# Changing an antibody Fv against a YCII-related domain

The target is a YCII-related domain-containing protein from Actinomycetes.

Target sequence: MTARFAYFYLMGADTARIRSSARAHAEHWRTLALADYLGGPFGDRSGGLITFRADDVRDAERMVASDPFFLEGLLDSWTLKEWAVDGAPG

Starting Fv, with the heavy and light chains each numbered sequentially: VH: QVQLQQSDAELVKPGASVKISCKASGYSFTSSWMHWAKQKPEQGLEWIGYIRPYNGDTKYNEKFKGKATLTADKSSSTAYMQLNSLTSEDSAVYFCKRYFPGHWGQGTTLTVSS VL: DIQMTQSPASLSVSVGETVTITCRASENIEFLLAWYQQKQGKSPQLLVYAIDILADGVPSRFSGSGSGTQYSLKINSLQSEDFGSYYCQHFKNPPHTFGGGTRLEIK

Folding the sequences together gives this model.
């Protein structure tokens, strides 16, 4: 049984570098074809939230560690947590 | 294609200061944190600190506060480390490196001769 | 500060043998761990990051493992070019300390 994860991140101030990496970032997550995927930047573009299912926490960590935003040092902060969704009937 | 080119070896007297440079090429200089490490002969690696080139923010290992000062020049894609009040304990090879994917400079040997 | 205790400090082995090097962190460092190889007179080079992701060009005889506070680097069927020093490093929070190193020598 897969688990659900939430990956929250905040971007640094290098707006030009963020724009150039955004396509690679989006492609990274798109090509993973993750179950229950919902992701995107915050409305003010200060960061983003990506939620998804993965087999375990280690798989989720590898996905984050391979994200161009993470690899390029563009994040001010980030958090990855297993997310036990509560009270969400279909 | 990523290259971190450090300045040449230095031979200096105790009490002096030196400024070691690390010129980046093959990537956007502001895209990664620049870290510095020290390695004495027959000893391991010590983490000195990092600088975030896009805004100049720094963090230092407490052991090196007051000893090392990290700066970056975006226009030349060059990071600098200044070492002050040199003693023989500062004789070492100093490296710059990217946070990820872990590219390292070739090292700069500092010899403080008393 | 997070301390990294690396063992063994040195190891004398023959080509073809399997070697395991360990690092213990004084606190949980999650997946924020890398391994480096340093040949005599050269800069360290990245072998493994995020516990078990091999850097580009690193042979599959290298593998990383671990979680929490205990991590390992394994070299299967050791080759002559694998002799040198090995270091772990964490990136959980500053200072980003290194392990004390392991010198891998030919027997």
């Amino acid at each position: 049984m897969t688990a659900r994860f939430a990956y929250f991140y905040l971007m640094g101030a290098d707006t030009a570098r963020i724009r150039s990496s955004a396509r690679a970032h989006a492609e990274h997550w798109r090509t993973l074809a993750l179950a229950d995927y919902l992701g995107g930047p915050f409305g003010d573009r200060s960061g983003g939230l990506i939620t998804f299912r993965a087999d375990d926490v280690r798989d989720a960590e590898r996905m984050v560690a391979s994200d161009p935003f993470f690899l390029e040092g563009l994040l001010d902060s980030w958090t990855l947590k297993e997310w036990a969704v509560d009270g969400a009937p279909g | 294609q990523v290259q971190l080119q450090q300045s040449d070896a230095e031979l200096v007297k105790p009490g002096a200061s030196v400024k070691i440079s690390c010129k980046a090429s093959g990537y956007s200089f502001t895209s990664s944190w620049m870290h510095w490490a020290k390695q004495k002969p027959e000893q391991g690696l010590e983490w000195i600190g990092y600088i975030r080139p896009y805004n100049g923010d720094t963090k230092y290992n407490e052991k090196f506060k007051g000893k090392a000062t990290l700066t970056a020049d975006k226009s030349s894609s060059t990071a600098y480390m200044q070492l002050n009040s040199l003693t023989s304990e500062d004789s070492a090879v100093y490296f710059c490196k990217r946070y990820f994917p872990g590219h390292w400079g070739q090292g700069t040997t500092l010899t403080v001769s008393s | 500060d997070i301390q990294m205790t690396q063992s063994p400090a040195s190891l004398s082995v023959s080509v073809g043998e399997t070697v395991t090097i360990t690092c213990r962190a004084s606190e949980n460092i999650e997946f924020l761990l890398a391994w480096y190889q340093q040949k005599q007179g050269k800069s360290p080079q990245l072998l493994v990051y995020a516990i078990d992701i091999l850097a580009d060009g690193v042979p599959s005889r290298f593998s990383g493992s671990g979680s929490g506070t205990q991590y390992s680097l394994k070299i299967n069927s050791l080759q002559s070019e694998d002799f040198g020093s090995y270091y772990c490093q964490h990136f959980k929070n500053p200072p980003h300390t290194f392990g004390g190193g392991t010198r891998l020598e030919i027997k």

All structures and binding outcomes here are computed predictions, not measurements.

## Variant 1

Heavy Arg52Glu, light Phe31Ile and light Ile51Ser together are predicted to weaken binding greatly. The variant has no reliable placement on the target, so only the old contacts can guide us. Heavy Arg52, in CDR-H2, forms a salt bridge with target Asp76, which glutamate would likely repel. Light Phe31, in CDR-L1, rests against target Glu61, Ala65, Phe70 and Trp78, and light Ile51 against target Arg58. Both replacements offer less nonpolar surface. Any of the three could be responsible, and the starting Fv remains the working design.

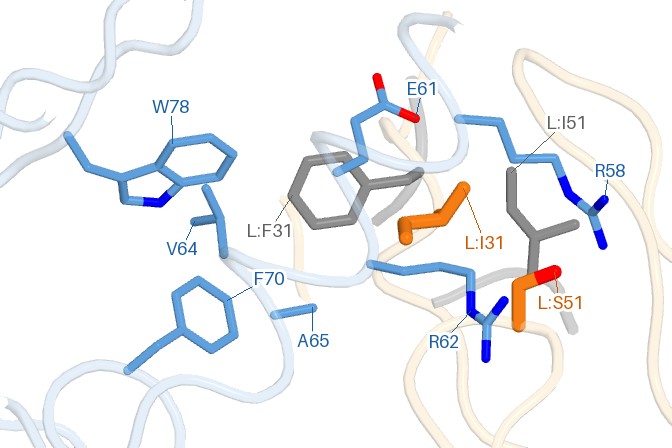
Light Phe31Ile and Ile51Ser near target Arg58, Glu61, Phe70 and Trp78, with old side chains gray, new ones orange and target residues blue. These views use one predicted model apiece and draw its polar contacts as dashes; some don't hold up in repeat predictions, and the text doesn't count them.

## Variant 2

With heavy Thr30Lys, heavy Phe100Leu and light Phe31Tyr, the modelled interaction gets much weaker. Again no dependable complex emerges. The changes disturb a hydrogen bond from heavy Thr30 to target Asp14 and the contact of heavy Phe100 with target Leu71. Tyrosine keeps the ring at light 31, but its hydroxyl may be hard to accommodate in a largely nonpolar patch. These effects cannot be separated, and none of the changes is kept.

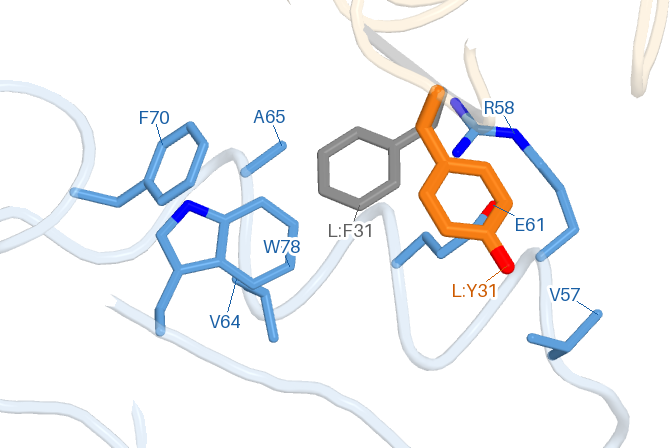
Light Phe31Tyr, laid onto the earlier design's pose, near target Glu61, Ala65, Phe70 and Trp78.

## Variant 3

Light Leu32Ile is predicted to bind worse. Both side chains lie against target Trp78, so the contacts do not explain the loss. Isoleucine branches closer to the backbone, which may suit this part of CDR-L1 less well. Leucine stays.

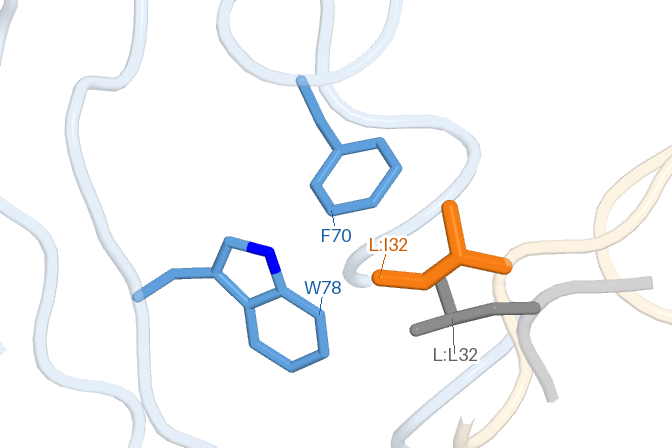
Light Leu32Ile beside target Phe70 and Trp78.

## Variant 4

Light Phe31Val and light Ala50Ser make the modelled interface deteriorate sharply. The binding geometry becomes uncertain. Valine probably cannot span the surface that the phenylalanine ring covers. Light Ala50, in CDR-L2, bonds to target Arg58 through its backbone, which serine could also do, though its own effect is unknown. Both changes are dropped.

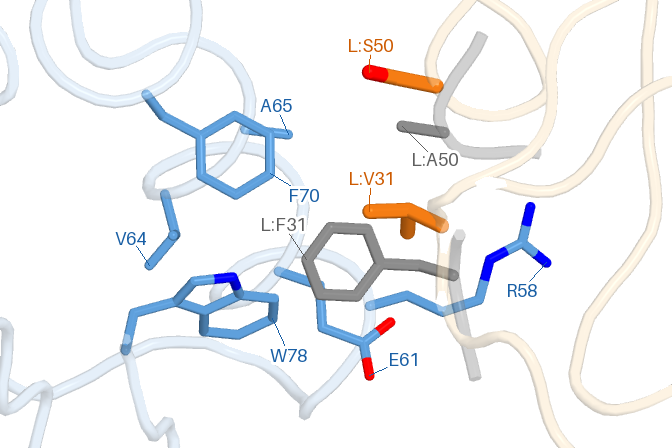
Light Phe31Val and Ala50Ser near target Arg58, Ala65, Phe70 and Trp78.

## Variant 5

Heavy Phe100Val leaves predicted binding about the same. The shorter CDR-H3 side chain only grazes target Leu71, while heavy Trp33 gains contact with target Gly73. The ring appears dispensable, perhaps because the new contact compensates. The working design is unchanged.

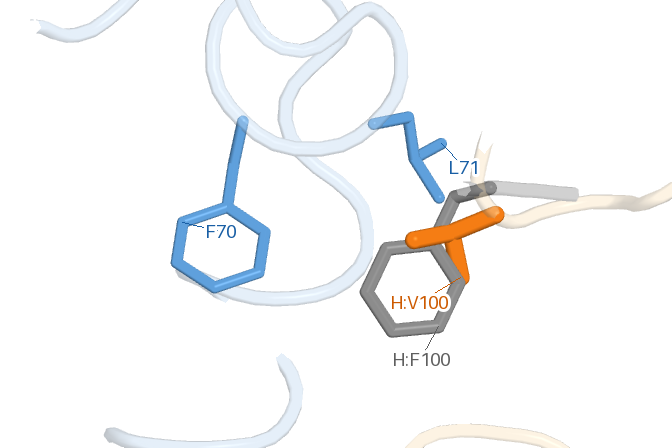
Heavy Phe100Val beside target Phe70 and Leu71.

## Variant 6

Heavy Ser31Asp, heavy Trp33Tyr and light Pro94Lys together are predicted to strengthen binding. In CDR-H1, heavy Ser31 touches target Arg17 and hydrogen-bonds to target Glu72; the aspartate instead meets target Ile18 and bonds to target Ser20. Heavy Trp33 only brushes the target, whereas the slimmer tyrosine settles against target Gly73 and Leu74, suggesting a closer fit to that loop. Light 94 has no steady contact before or after.

Elsewhere, heavy Tyr99 reaches target Glu72 and heavy Phe100 reaches target Phe70, while heavy Arg52 loses its salt bridge. No single change can take the credit, and all three enter the working design.

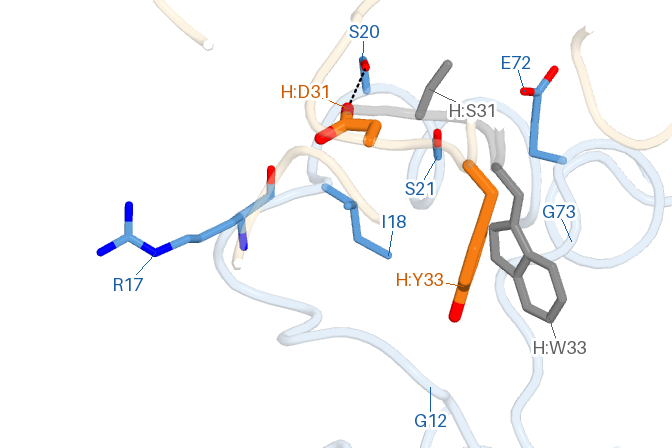
Heavy Ser31Asp and Trp33Tyr near target Arg17, Ile18, Ser20, Glu72 and Gly73, with the old binder laid onto the new pose.

## Variant 7

The combination of heavy Phe100Val, light Glu30Gly and light Ile51Ala is predicted to bind far worse. The Fv finds no convincing position. Each change trims a side chain: heavy Phe100 against target Phe70, light Ile51 against target Arg58, and light Glu30 at the edge of target Trp78. Several losses at once may be too much, and the set is discarded.

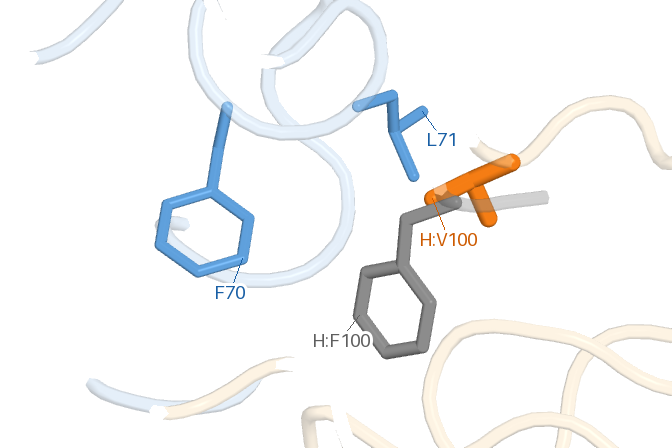
Heavy Phe100Val near target Phe70 and Leu71.

## Variant 8

When heavy Phe100Val is paired with light Pro95Gln, the modelled interaction gets stronger. The valine gives up target Phe70 and only skims target Leu71 and Glu72, and light 95, in CDR-L3, has no steady contact in either form.

The gains are indirect. Heavy Ser32 bonds to the backbone of target Glu72, light Lys94 bonds to that of target Leu75, and heavy Arg52 regains its salt bridge with target Asp76, although heavy Tyr99 leaves target Glu72. Removing a bulky ring and a rigid proline may let the loops settle differently. Both changes are carried forward.

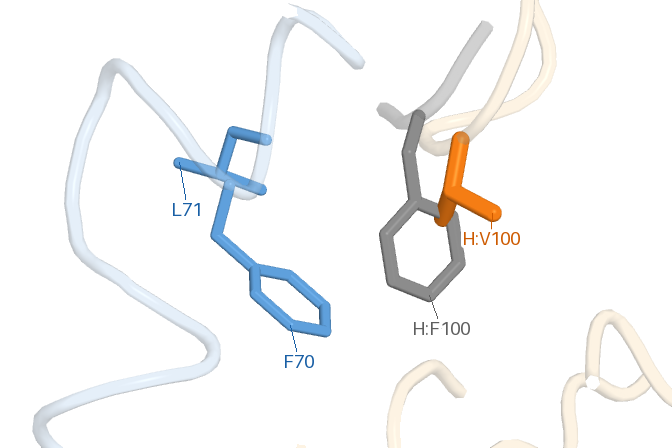
Heavy Phe100Val alongside target Phe70 and Leu71.

## Variant 9

Light Ile51Ala makes little difference to predicted binding. Alanine hardly reaches target Arg58. Meanwhile heavy Asp31 gains hydrogen bonds to target Ser20 and Ser21, heavy Ser32 trades its backbone bond to target Glu72 for another bond to that residue, and heavy Arg52 loses its salt bridge. The isoleucine seems inessential in this setting, but the working design retains it.

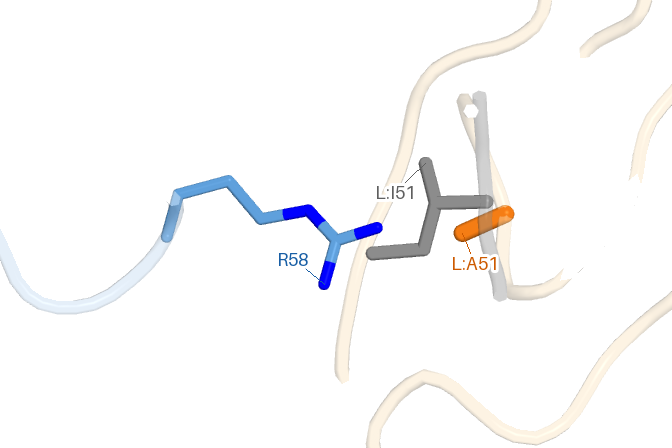
Light Ile51Ala next to target Arg58.

## Variant 10

Heavy Tyr99Ile, light Leu32Asp and light Ala50Asp are predicted to weaken binding severely. No trustworthy complex results. In the working design, heavy Tyr99 lies against target Gly73, and light Leu32 against target Phe70 and Trp78. Burying a carboxylate beside those rings would probably be costly. Aspartate at light 50 might pair with target Arg58, but any such benefit is invisible in this combination. Nothing is kept.

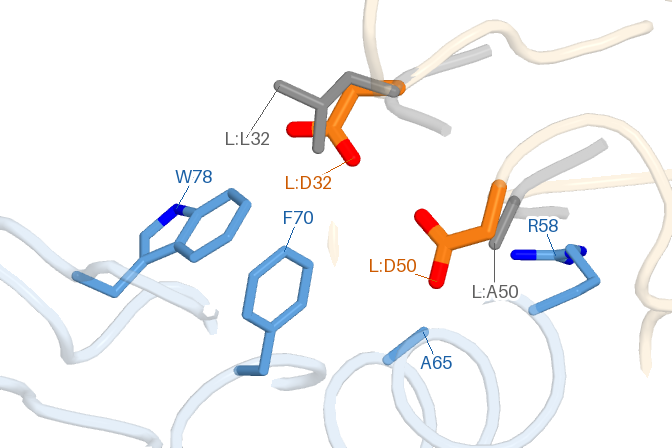
Light Leu32Asp and Ala50Asp, laid onto the earlier design's pose, near target Arg58, Phe70 and Trp78.

## Variant 11

With heavy Thr58Ile and light Glu30Gly, the modelled interaction is essentially unchanged. Heavy 58 has no steady contact either way, and light 30 loses only a glancing touch on target Trp78. Neither change is adopted. Each change in variant 7 has now been tolerated in another setting, so that result may reflect their combination or the earlier background.

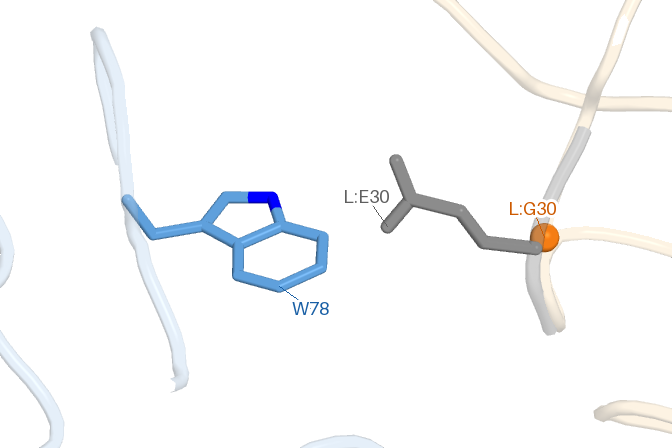
Light Glu30Gly beside target Trp78.

## Variant 12

Heavy Arg98Gly improves the modelled interface. The arginine, in CDR-H3, forms a salt bridge with target Glu72, and glycine has no lasting target contact. However, heavy Pro101 now meets target Leu71, heavy Asp31 meets target Ala13, and heavy Arg52 bonds to the backbone of target Leu74. Light Lys94 loses its bond to target Leu75.

The extra room or flexibility probably lets neighbouring residues fit better, outweighing the lost charge pair. Glycine joins the working design.

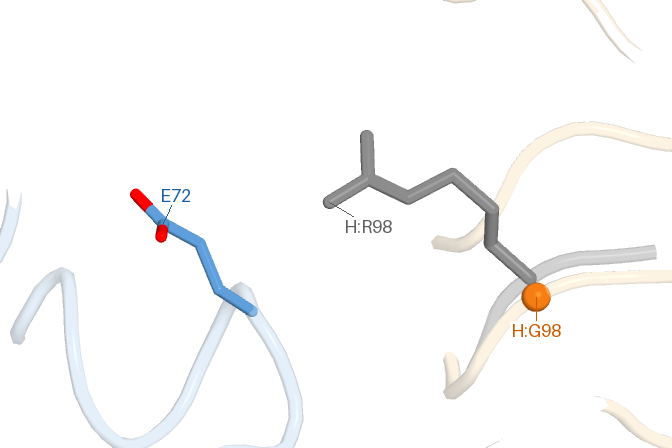
Heavy Arg98Gly near target Glu72.

## Variant 13

Heavy Ser32Gly, heavy Tyr99Phe and light Phe31Ala yield a variant predicted to bind much worse. Its position on the target is unresolved. Heavy Ser32, which bonds to the backbone of target Glu72, and heavy Tyr99, beside target Gly73, each lose a hydroxyl. Alanine at light 31 removes the ring covering target Phe70 and Trp78. That ring is a plausible cause, though it is never changed alone. The working design stands.

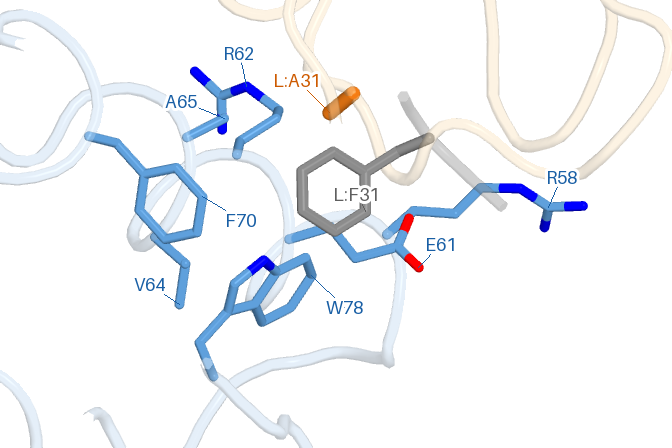
Light Phe31Ala near target Glu61, Ala65, Phe70 and Trp78.

## Variant 14

On heavy Arg52Ala alone, the modelled interaction gets far weaker. Alanine reaches nothing, forfeiting both the salt bridge with target Asp76 and the bond to the backbone of target Leu74. Heavy Asp31 also loses target Ala13 and a salt bridge with target Arg17. New bonds from heavy Asp31 to target Ser20 and from light Lys94 to the backbone of target Leu75 do not compensate.

Variants 6 and 9 tolerate losing the Asp76 bridge with arginine still present, so its value probably extends beyond that one pairing. Arginine stays.

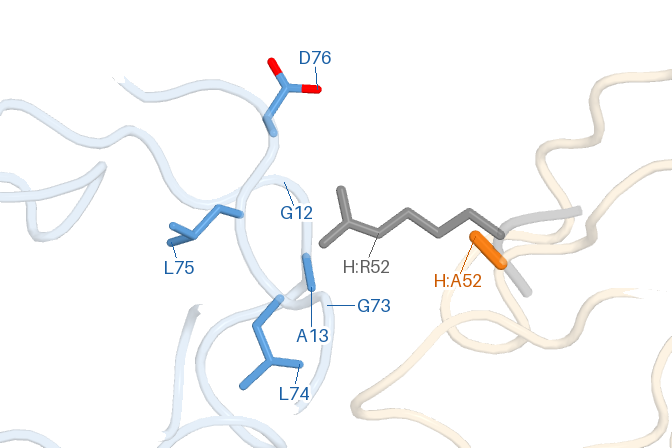
Heavy Arg52Ala near target Leu74, Leu75 and Asp76.

## Variant 15

With heavy Tyr33Leu, light Phe91Arg and light Lys94Arg, the modelled interface deteriorates greatly. Heavy 33 still touches target Gly73 and light 91 still touches target Phe70, but the latter now brings a charge to a nonpolar surface. Light Lys94 lies against target Asp76 and bonds to its backbone, whereas arginine scarcely reaches it.

The Fv shifts. Heavy Asp31 trades target Ala13 and Arg17 for Ser20, heavy Tyr54 gains target Asp14, and heavy Ser32 loses its bond to target Glu72. The cause cannot be assigned to one change, and all are dropped.

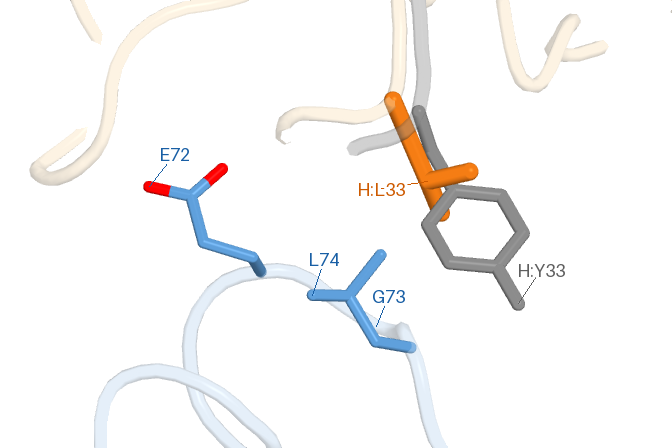
Heavy Tyr33Leu near target Glu72, Gly73 and Leu74, with the old binder laid onto the new pose.

## The resulting design

Variant 12 is the best overall, with a confidently modelled interface and far stronger predicted binding than the starting Fv. It carries heavy Ser31Asp, Trp33Tyr, Arg98Gly and Phe100Val, with light Pro94Lys and Pro95Gln.

Final sequence: VH: QVQLQQSDAELVKPGASVKISCKASGYSFTDSYMHWAKQKPEQGLEWIGYIRPYNGDTKYNEKFKGKATLTADKSSSTAYMQLNSLTSEDSAVYFCKGYVPGHWGQGTTLTVSS VL: DIQMTQSPASLSVSVGETVTITCRASENIEFLLAWYQQKQGKSPQLLVYAIDILADGVPSRFSGSGSGTQYSLKINSLQSEDFGSYYCQHFKNKQHTFGGGTRLEIK

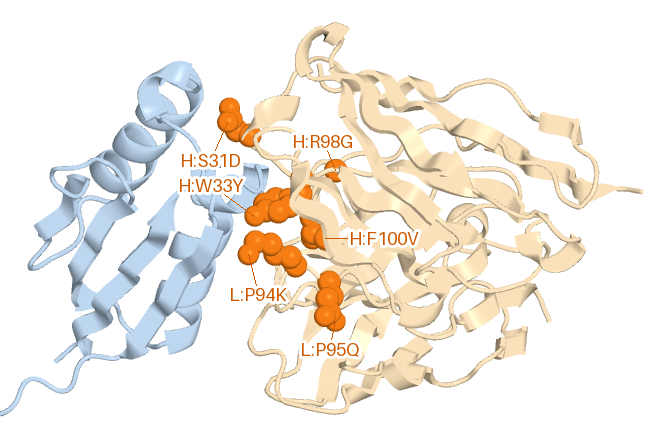
The final complex, with the target pale blue, the binder pale orange and side chains that differ from the start as orange spheres.

## What this target wants

The predictions favor nonpolar cover for target Ala65, Phe70, Leu71 and Trp78, supplied by light Phe31, Leu32, Tyr49 and Phe91 and heavy Pro101. Leucine does better than isoleucine at light 32. Every variant replacing light Phe31 or putting a charge at light 32 or 91 fares badly, although always alongside other changes.

Around this patch, they favor complementary polar groups. Heavy Arg52, facing target Asp76 and the Leu74 backbone, has the clearest support. Light Asp52 pairs with target Arg58 and Arg62, though it is never varied, and heavy Asp31 pairs with target Arg17. Along target residues 72 to 76, heavy Ser32 and light Lys94 bond to the backbone, while heavy Tyr33 and Tyr99 rest against Gly73.

In CDR-H3, the predictions favor glycine over arginine at heavy 98, even at the cost of a salt bridge, and accept valine at heavy 100. They argue against shortening heavy Arg52, adding charge to the nonpolar patch, or trimming several contacting side chains at once.